Mutating a minibinder against a lactococcin 972 family bacteriocin

The starting design was an 85-residue minibinder that laid four strands and a neighboring loop against a lactococcin 972 family bacteriocin from Streptosporangiaceae. The target sequence may represent one domain of that protein.

Target: MARNLLRVLLPALAAGAIVAGGGTAALADGPTEGSVVLDAPGGGVTTLEVKNVGGGQWHYGTSLTEGFSNYYHERNCHGSSAVSGRNYVQDYDVPRLQWSRAGVWRDGKATIEAYWRNTC

Starting design: QVVDISFKDLKKEQYEPPKDVTLTSSMATHAEATDGTKFMAAFGKDKDGKDVILVHYLDEDGDNEQLVIAKSENYDKLKKVIEAQ

The two are predicted to dock like this:
Amino acid sequence: MARNLLRVLLPALAAGAIVAGGGTAALADGPTEGSVVLDAPGGGVTTLEVKNVGGGQWHYGTSLTEGFSNYYHERNCHGSSAVSGRNYVQDYDVPRLQWSRAGVWRDGKATIEAYWRNTC
Amino acid sequence: QVVDISFKDLKKEQYEPPKDVTLTSSMATHAEATDGTKFMAAFGKDKDGKDVILVHYLDEDGDNEQLVIAKSENYDKLKKVIEAQ
């Protein structure tokens, strides 16, 4: 990834110009996106989770009536989305140092899917 | 269950959106405020290690909102609701 060019001085790589440095490994080594499927249809369980993924902080959750996916990144533009059946919200291409926020009403008995990405 | 809290008033009191919050329990609740707002809440710690409650809800326009609630009367109300689940 071009963003890892600051680490070119640590060559254990095939690239000729810029390589990962020790200080950039966390951004280079993790996934660039992820998702989770929440609740079986008809479930009543409330879930609220906070995780550090992709170099950012991901909040997601669901209840009987709604679900959400919020993602914050200090260095990258980024995004999130949430889906329940026909209900779909995305908040992509969010500048660094801002929250990406996607929330949906549950569509009947459909599951909630929460998604994050650390790119635009 | 209905909690005697107005989330519109909480936002006016400048409860900041969460940054660097860690959940301290898997316990979470889904409840309703007196203004009809349904929300999810769970215990956490802020970046300084202070006890907070993380709150997420959809507002009347369908916009996803999040609040960090520090120790206060509203914290105590939310704590009772979370612990009753």
């Amino acid at each position: 990834m071009a963003r890892n060019l600051l680490r070119v001085l640590l060559p254990a790589l095939a690239a000729g110009a810029i390589v990962a440095g020790g200080g950039t490994a966390a951004l280079a080594d993790g996934p660039t996106e992820g998702s989770v499927v929440l609740d079986a249809p008809g479930g009543g369980v409330t879930t609220l989770e906070v995780k550090n993924v992709g170099g950012g902080q991901w909040h997601y959750g669901t209840s009987l009536t709604e679900g959400f996916s919020n993602y914050y990144h200090e260095r990258n533009c980024h995004g999130s989305s949430a889906v329940s059946g026909r209900n779909y919200v995305q908040d992509y291409d969010v500048p660094r140092l801002q929250w990406s926020r996607a929330g949906v009403w549950r569509d009947g008995k459909a599951t909630i899917e929460a998604y994050w990405r650390n790119t635009c | 269950q209905v909690v005697d809290i107005s989330f519109k008033d909480l936002k006016k009191e400048q409860y900041e959106p969460p940054k660097d919050v860690t959940l301290t329990s898997s316990m979470a609740t889904h409840a309703e405020a007196t203004d009809g707002t349904k929300f999810m809440a769970a215990f956490g710690k802020d970046k300084d290690g202070k006890d907070v409650i993380l709150v997420h809800y959809l507002d009347e326009d369908g916009d996803n909102e999040q609040l960090v609630i520090a120790k206060s009367e509203n914290y105590d109300k939310l704590k009772k609701v979370i612990e009753a689940q």

All structures and binding effects described here were computed, and none was measured.

The binder's strands met a mostly stranded surface. Binder H30 and M40 lay near target T46 and S63, binder L54 and H56 near target H59, and binder L58 against target G103 to W105. Binder N64 and Q66 hydrogen-bonded to target N70, while binder E65 formed a salt bridge with target R101. From the loop, binder K19 reached target Y72, and binder L23 covered target L48 to V50. Each trial made one binder mutation in the best design so far and was judged against that design.

The first trial, M40→H, was strongly disfavored by the calculation. In the binder's second strand, methionine had nestled among target T46, T62, S63, E66 and F68. With histidine, the binder could not be placed reliably. A rigid, polar ring probably fitted this space less well than a flexible, nonpolar chain.

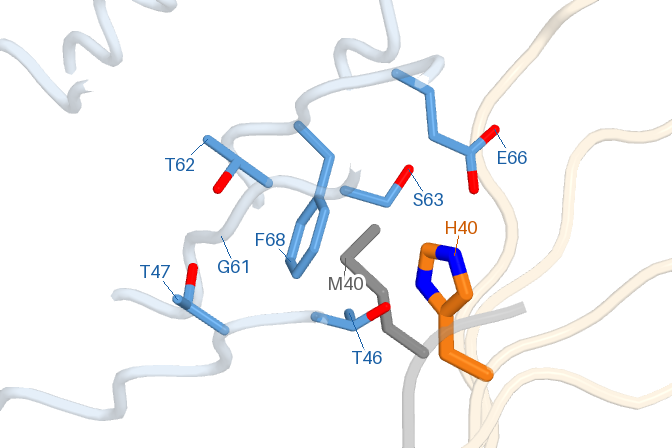
M40→H near target T46, T62, S63, E66 and F68, with the old side chain gray, the new one orange and target residues blue. Dashes in these pictures mark polar contacts in a single prediction; the discussion ignores those that don't recur across predictions.

Next came P17→I, which the calculation disfavored. This loop proline had only grazed target W99 and R101, yet the variant's position on the target was uncertain. Such faint contacts explain little, though proline's restricted backbone may have helped shape the loop.

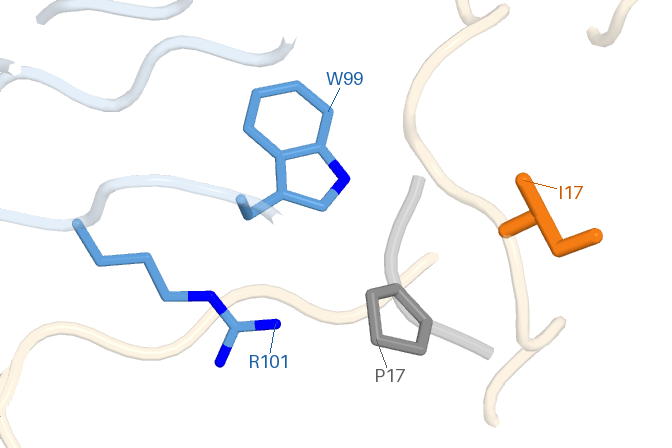
P17→I near target W99 and R101, with the variant laid onto the earlier pose.

H56→M, in the third strand, was heavily disfavored. Histidine had rested against target H59 and F68 and hydrogen-bonded to target N70. Methionine, which offers neither a ring nor a good hydrogen-bonding group, gave no dependable binding arrangement. Either loss could have mattered.

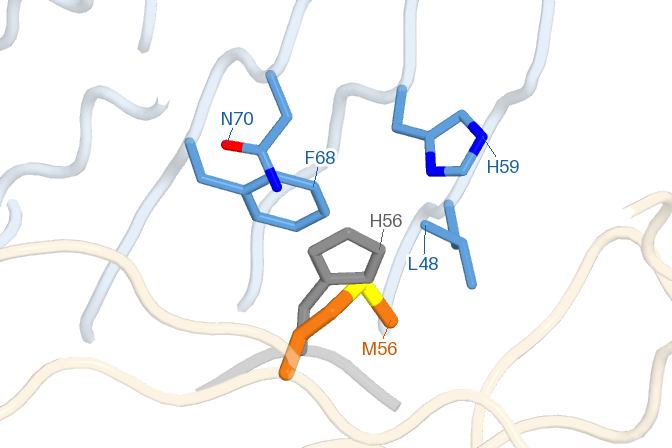
H56→M beside target L48, H59, F68 and N70.

The calculation strongly favored T29→L, and it was carried forward. Both residues at this first-strand position only brushed target T46. Elsewhere, binder P18 gained contact with target W99, and binder N64 stopped packing against target R101. These shifts do not account for so large an effect. Leucine may have acted through the binder's own fold.

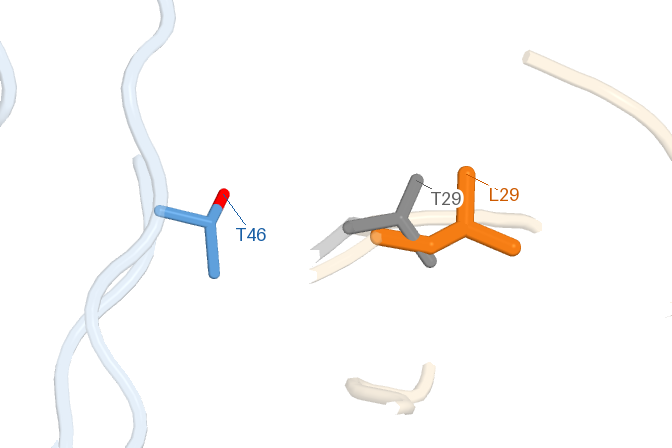
T29→L next to target T46.

K19→A was strongly disfavored by the calculation. In the design carrying L29, this loop lysine lay against target Y72, and its backbone hydrogen-bonded to target Q57. Alanine kept no persistent contact. Binder P18 also lost its contact with target W99, and binder N64 its backbone hydrogen bond to target R101, suggesting that the lysine helped seat this whole region.

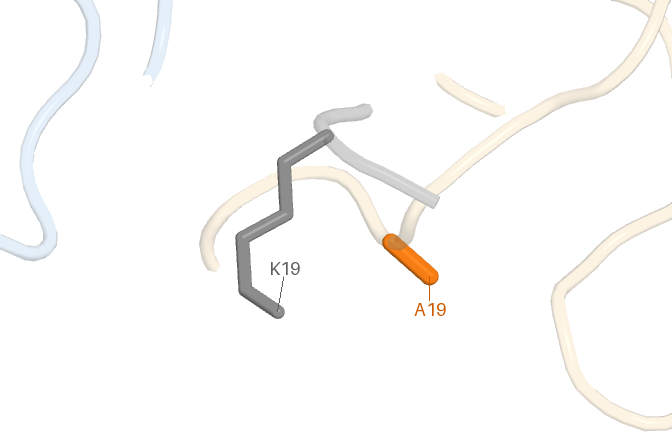
K19→A, with the old binder laid onto the new pose and no target residue near enough to draw.

The following trial, L54→V, was also disfavored by a wide margin. The third-strand leucine had touched target L48 and H59, and with valine the docking became unreliable. Valine is shorter and branches next to the backbone, so it may have been unable to fill the same space.

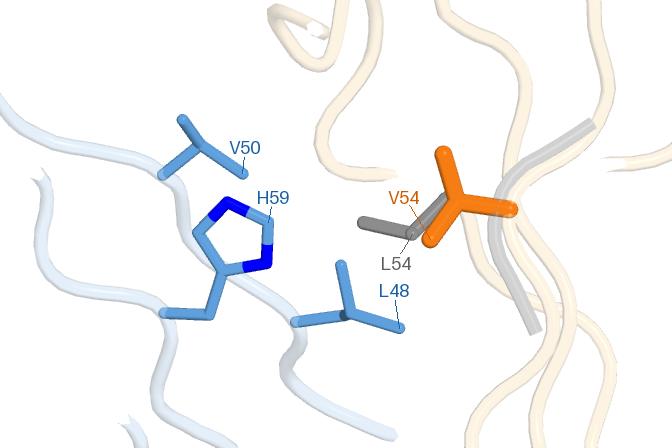
L54→V near target L48, V50 and H59, with the variant laid onto the earlier pose.

K38→R was disfavored. Lysine, in the second strand, had made only glancing contact with target T65 and E66, whereas arginine leaned against target W105. Arginine's flat, charged end often suits a tryptophan ring, so the contacts leave this result unexplained. An added contact does not by itself mean better predicted binding.

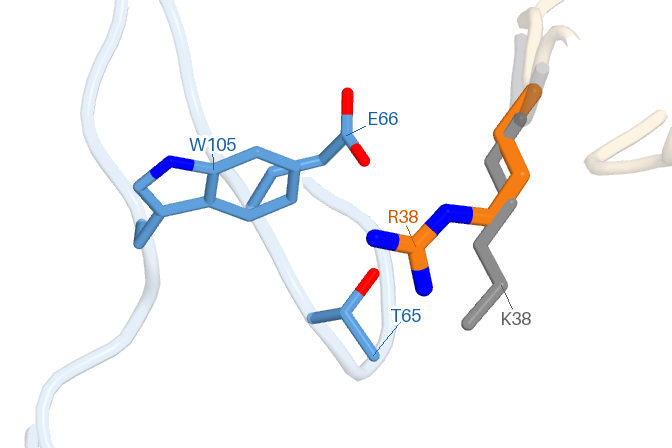
K38→R among target T65, E66 and W105.

The calculation strongly disfavored D20→S. By then this loop aspartate scarcely reached target Q57, but serine left the binder without a well-defined placement. The interface gives no clear reason. Aspartate can stabilize turns by bonding to the nearby backbone, and it may have done so here.

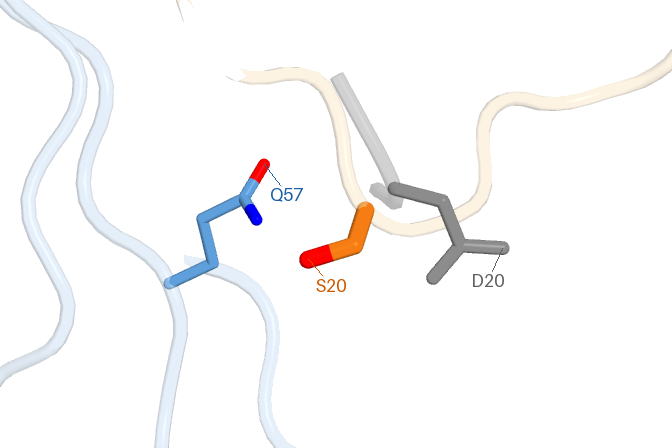
D20→S near target Q57, with the variant laid onto the earlier pose.

H56→Q was sharply disfavored. At this stage the histidine contacted target L48, H59 and F68, with hydrogen bonds to target H59 and N70. Glutamine can mimic some of histidine's hydrogen bonding, yet no trustworthy complex emerged. Polarity without a ring seemed insufficient.

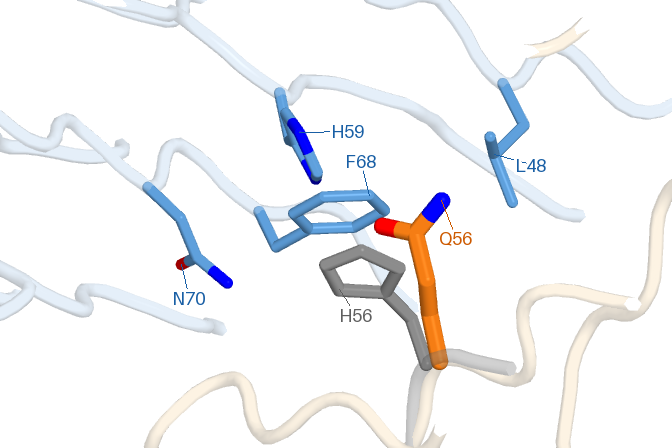
H56→Q near target L48, H59, F68 and N70, with the variant laid onto the earlier pose.

With K19→M, the calculation again strongly disfavored the variant. Methionine has much of the length that let lysine lie along target Y72, but the predicted placement was doubtful. Taken with the alanine result, this suggested that the positive charge mattered, perhaps because acidic target E74 was nearby.

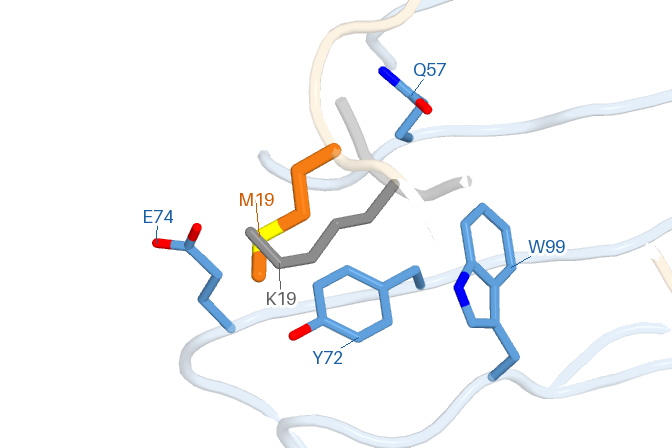
K19→M with target Q57, Y72, E74 and W99.

L54→I was strongly disfavored as well. Isoleucine matches leucine in size and hydrophobicity, yet the model could no longer settle the binder against target L48 and H59. Since isoleucine and valine both branch next to the backbone, side-chain shape was the likelier cause than volume alone.

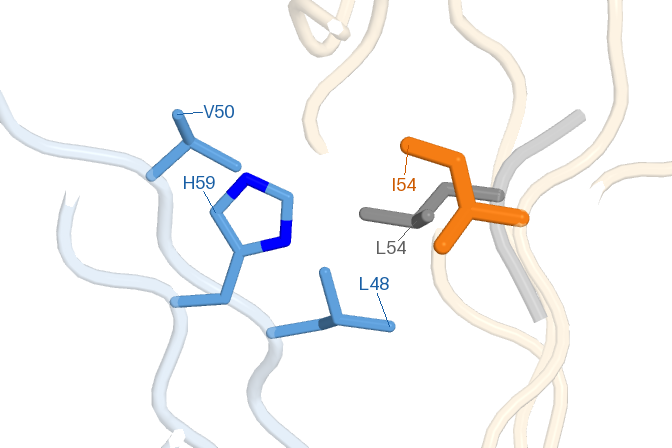
L54→I beside target L48, V50 and H59.

H56→Y was favored by the calculation and joined L29 in the best design so far. Tyrosine kept histidine's contacts with target L48, H59 and F68 and the hydrogen bond to target H59, but gave up the one to target N70. Binder H30 gained contact with target L64, while binder L54 lost contact with target H59 and binder L58 with target E66. A larger ring that could still hydrogen-bond plausibly suited this partly aromatic patch.

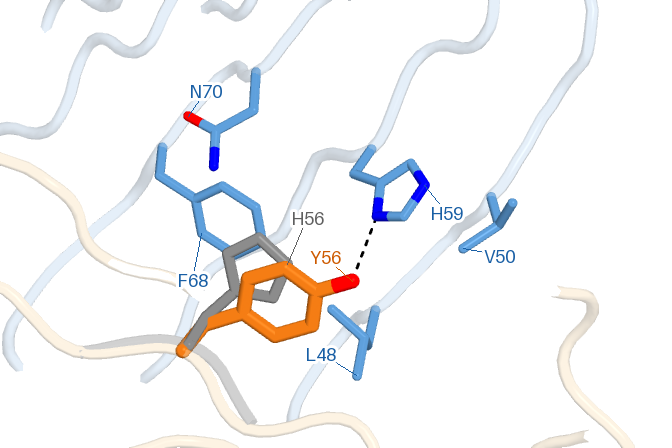
H56→Y among target L48, V50, H59, F68 and N70.

The calculation favored A28→G, which was kept alongside L29 and Y56. In the first strand, alanine had pressed against target T46, whereas glycine formed a backbone-to-backbone hydrogen bond with it. Similar bonds appeared between binder S26 and target L48 and between binder H30 and target G44, and binder M27 met target V45. Contacts were lost between binder P18 and target W99, binder H30 and target L64, and binder N64 and target G103. Removing the methyl group apparently let the backbones approach and pair like neighboring strands in a sheet.

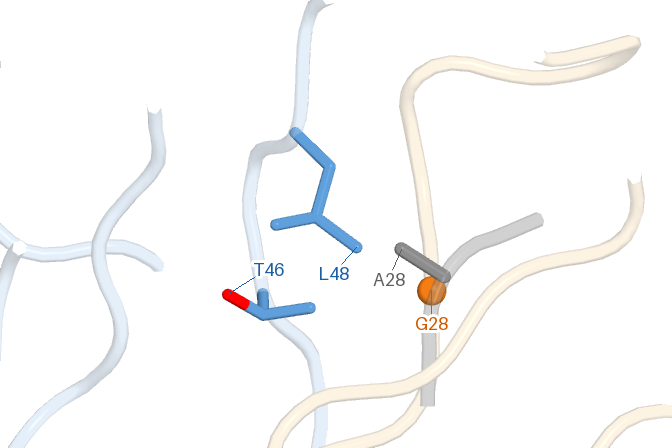
A28→G beside target T46 and L48.

N64→F, in the fourth strand, was heavily disfavored. Asparagine had sat against target F68 and N70, hydrogen-bonding to N70 and, through the backbone, to target R101. The variant had no convincing position on the target. Phenylalanine's side chain cannot form those polar bonds and may have been too bulky.

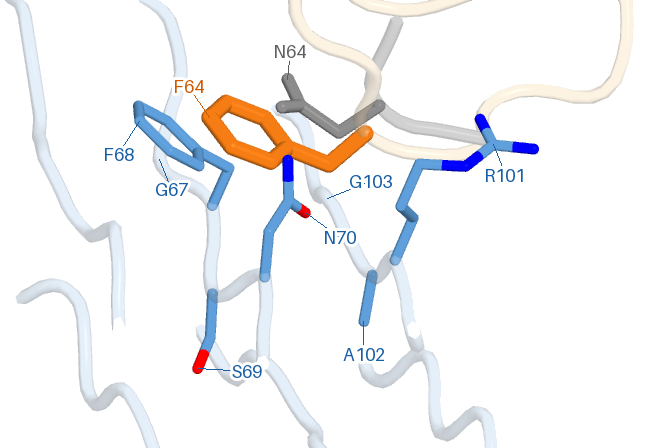
N64→F near target F68, N70 and R101, with the variant laid onto the earlier pose.

The calculation disfavored L58→F. In the third strand, phenylalanine retained leucine's contacts with target G103, V104 and W105 and added target E66. However, binder H30 traded its packing and hydrogen bond with target T65 for a hydrogen bond to target E66, and binder N64 no longer packed against target N70. The larger ring may have nudged its neighbors out of better positions.

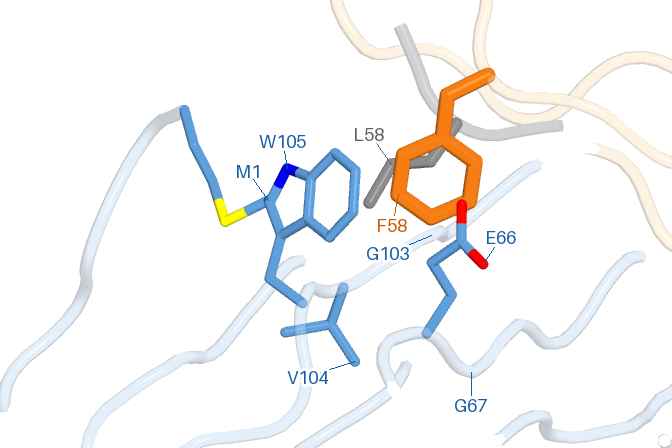
L58→F near target E66, G103, V104 and W105.

Y56→F was strongly disfavored. Tyrosine had contacted target L48, H59 and F68 and hydrogen-bonded to H59, and removing just its hydroxyl left the binder's placement unresolved. Together with the methionine and glutamine results, this suggested that the position needed both a ring and a hydrogen-bonding group.

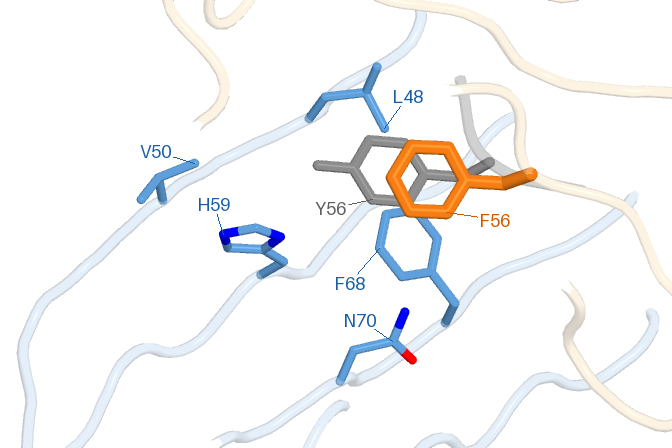
Y56→F with target L48, V50, H59, F68 and N70.

The best design overall carried A28→G, T29→L and H56→Y. The calculation strongly favored it over the start and predicted its interface with confidence.

Final design: QVVDISFKDLKKEQYEPPKDVTLTSSMGLHAEATDGTKFMAAFGKDKDGKDVILVYYLDEDGDNEQLVIAKSENYDKLKKVIEAQ

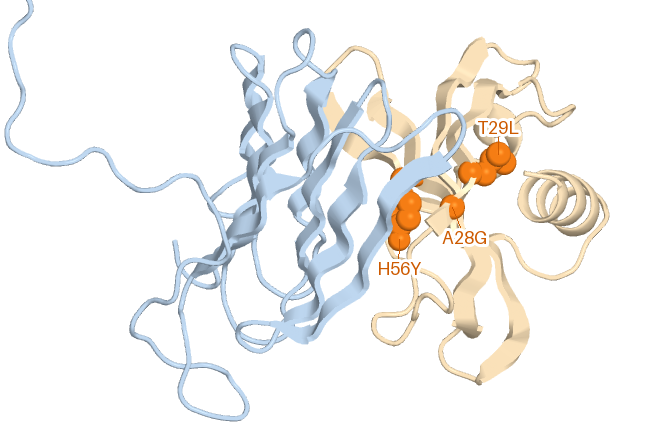
The final complex, with the target pale blue, the binder pale orange and the side chains that differ from the start as orange spheres.

For this target, the predictions favored a binder strand that paired with the target backbone from G44 to L48, with glycine at binder position 28 and, for less clear reasons, leucine at 29. In the center, they favored flexible methionine at 40, leucine at 58, and a hydrogen-bonding aromatic at 56, with tyrosine the best tried against target L48, H59 and F68. Toward the side, they favored the small, polar binder N64 at target N70, and binder K19, which ended up against target Y72 and in a salt bridge with target E74. Binder L23, H30, E65 and Q66 also carried the modelled interface but were never varied.

The predictions argued against valine or isoleucine in place of binder L54, phenylalanine at 56, 58 or 64, ringless side chains at 56, histidine at 40, and uncharged replacements at 19. They also preferred binder P17, D20 and K38 to the substitutes tried, even though those residues hardly touched the target.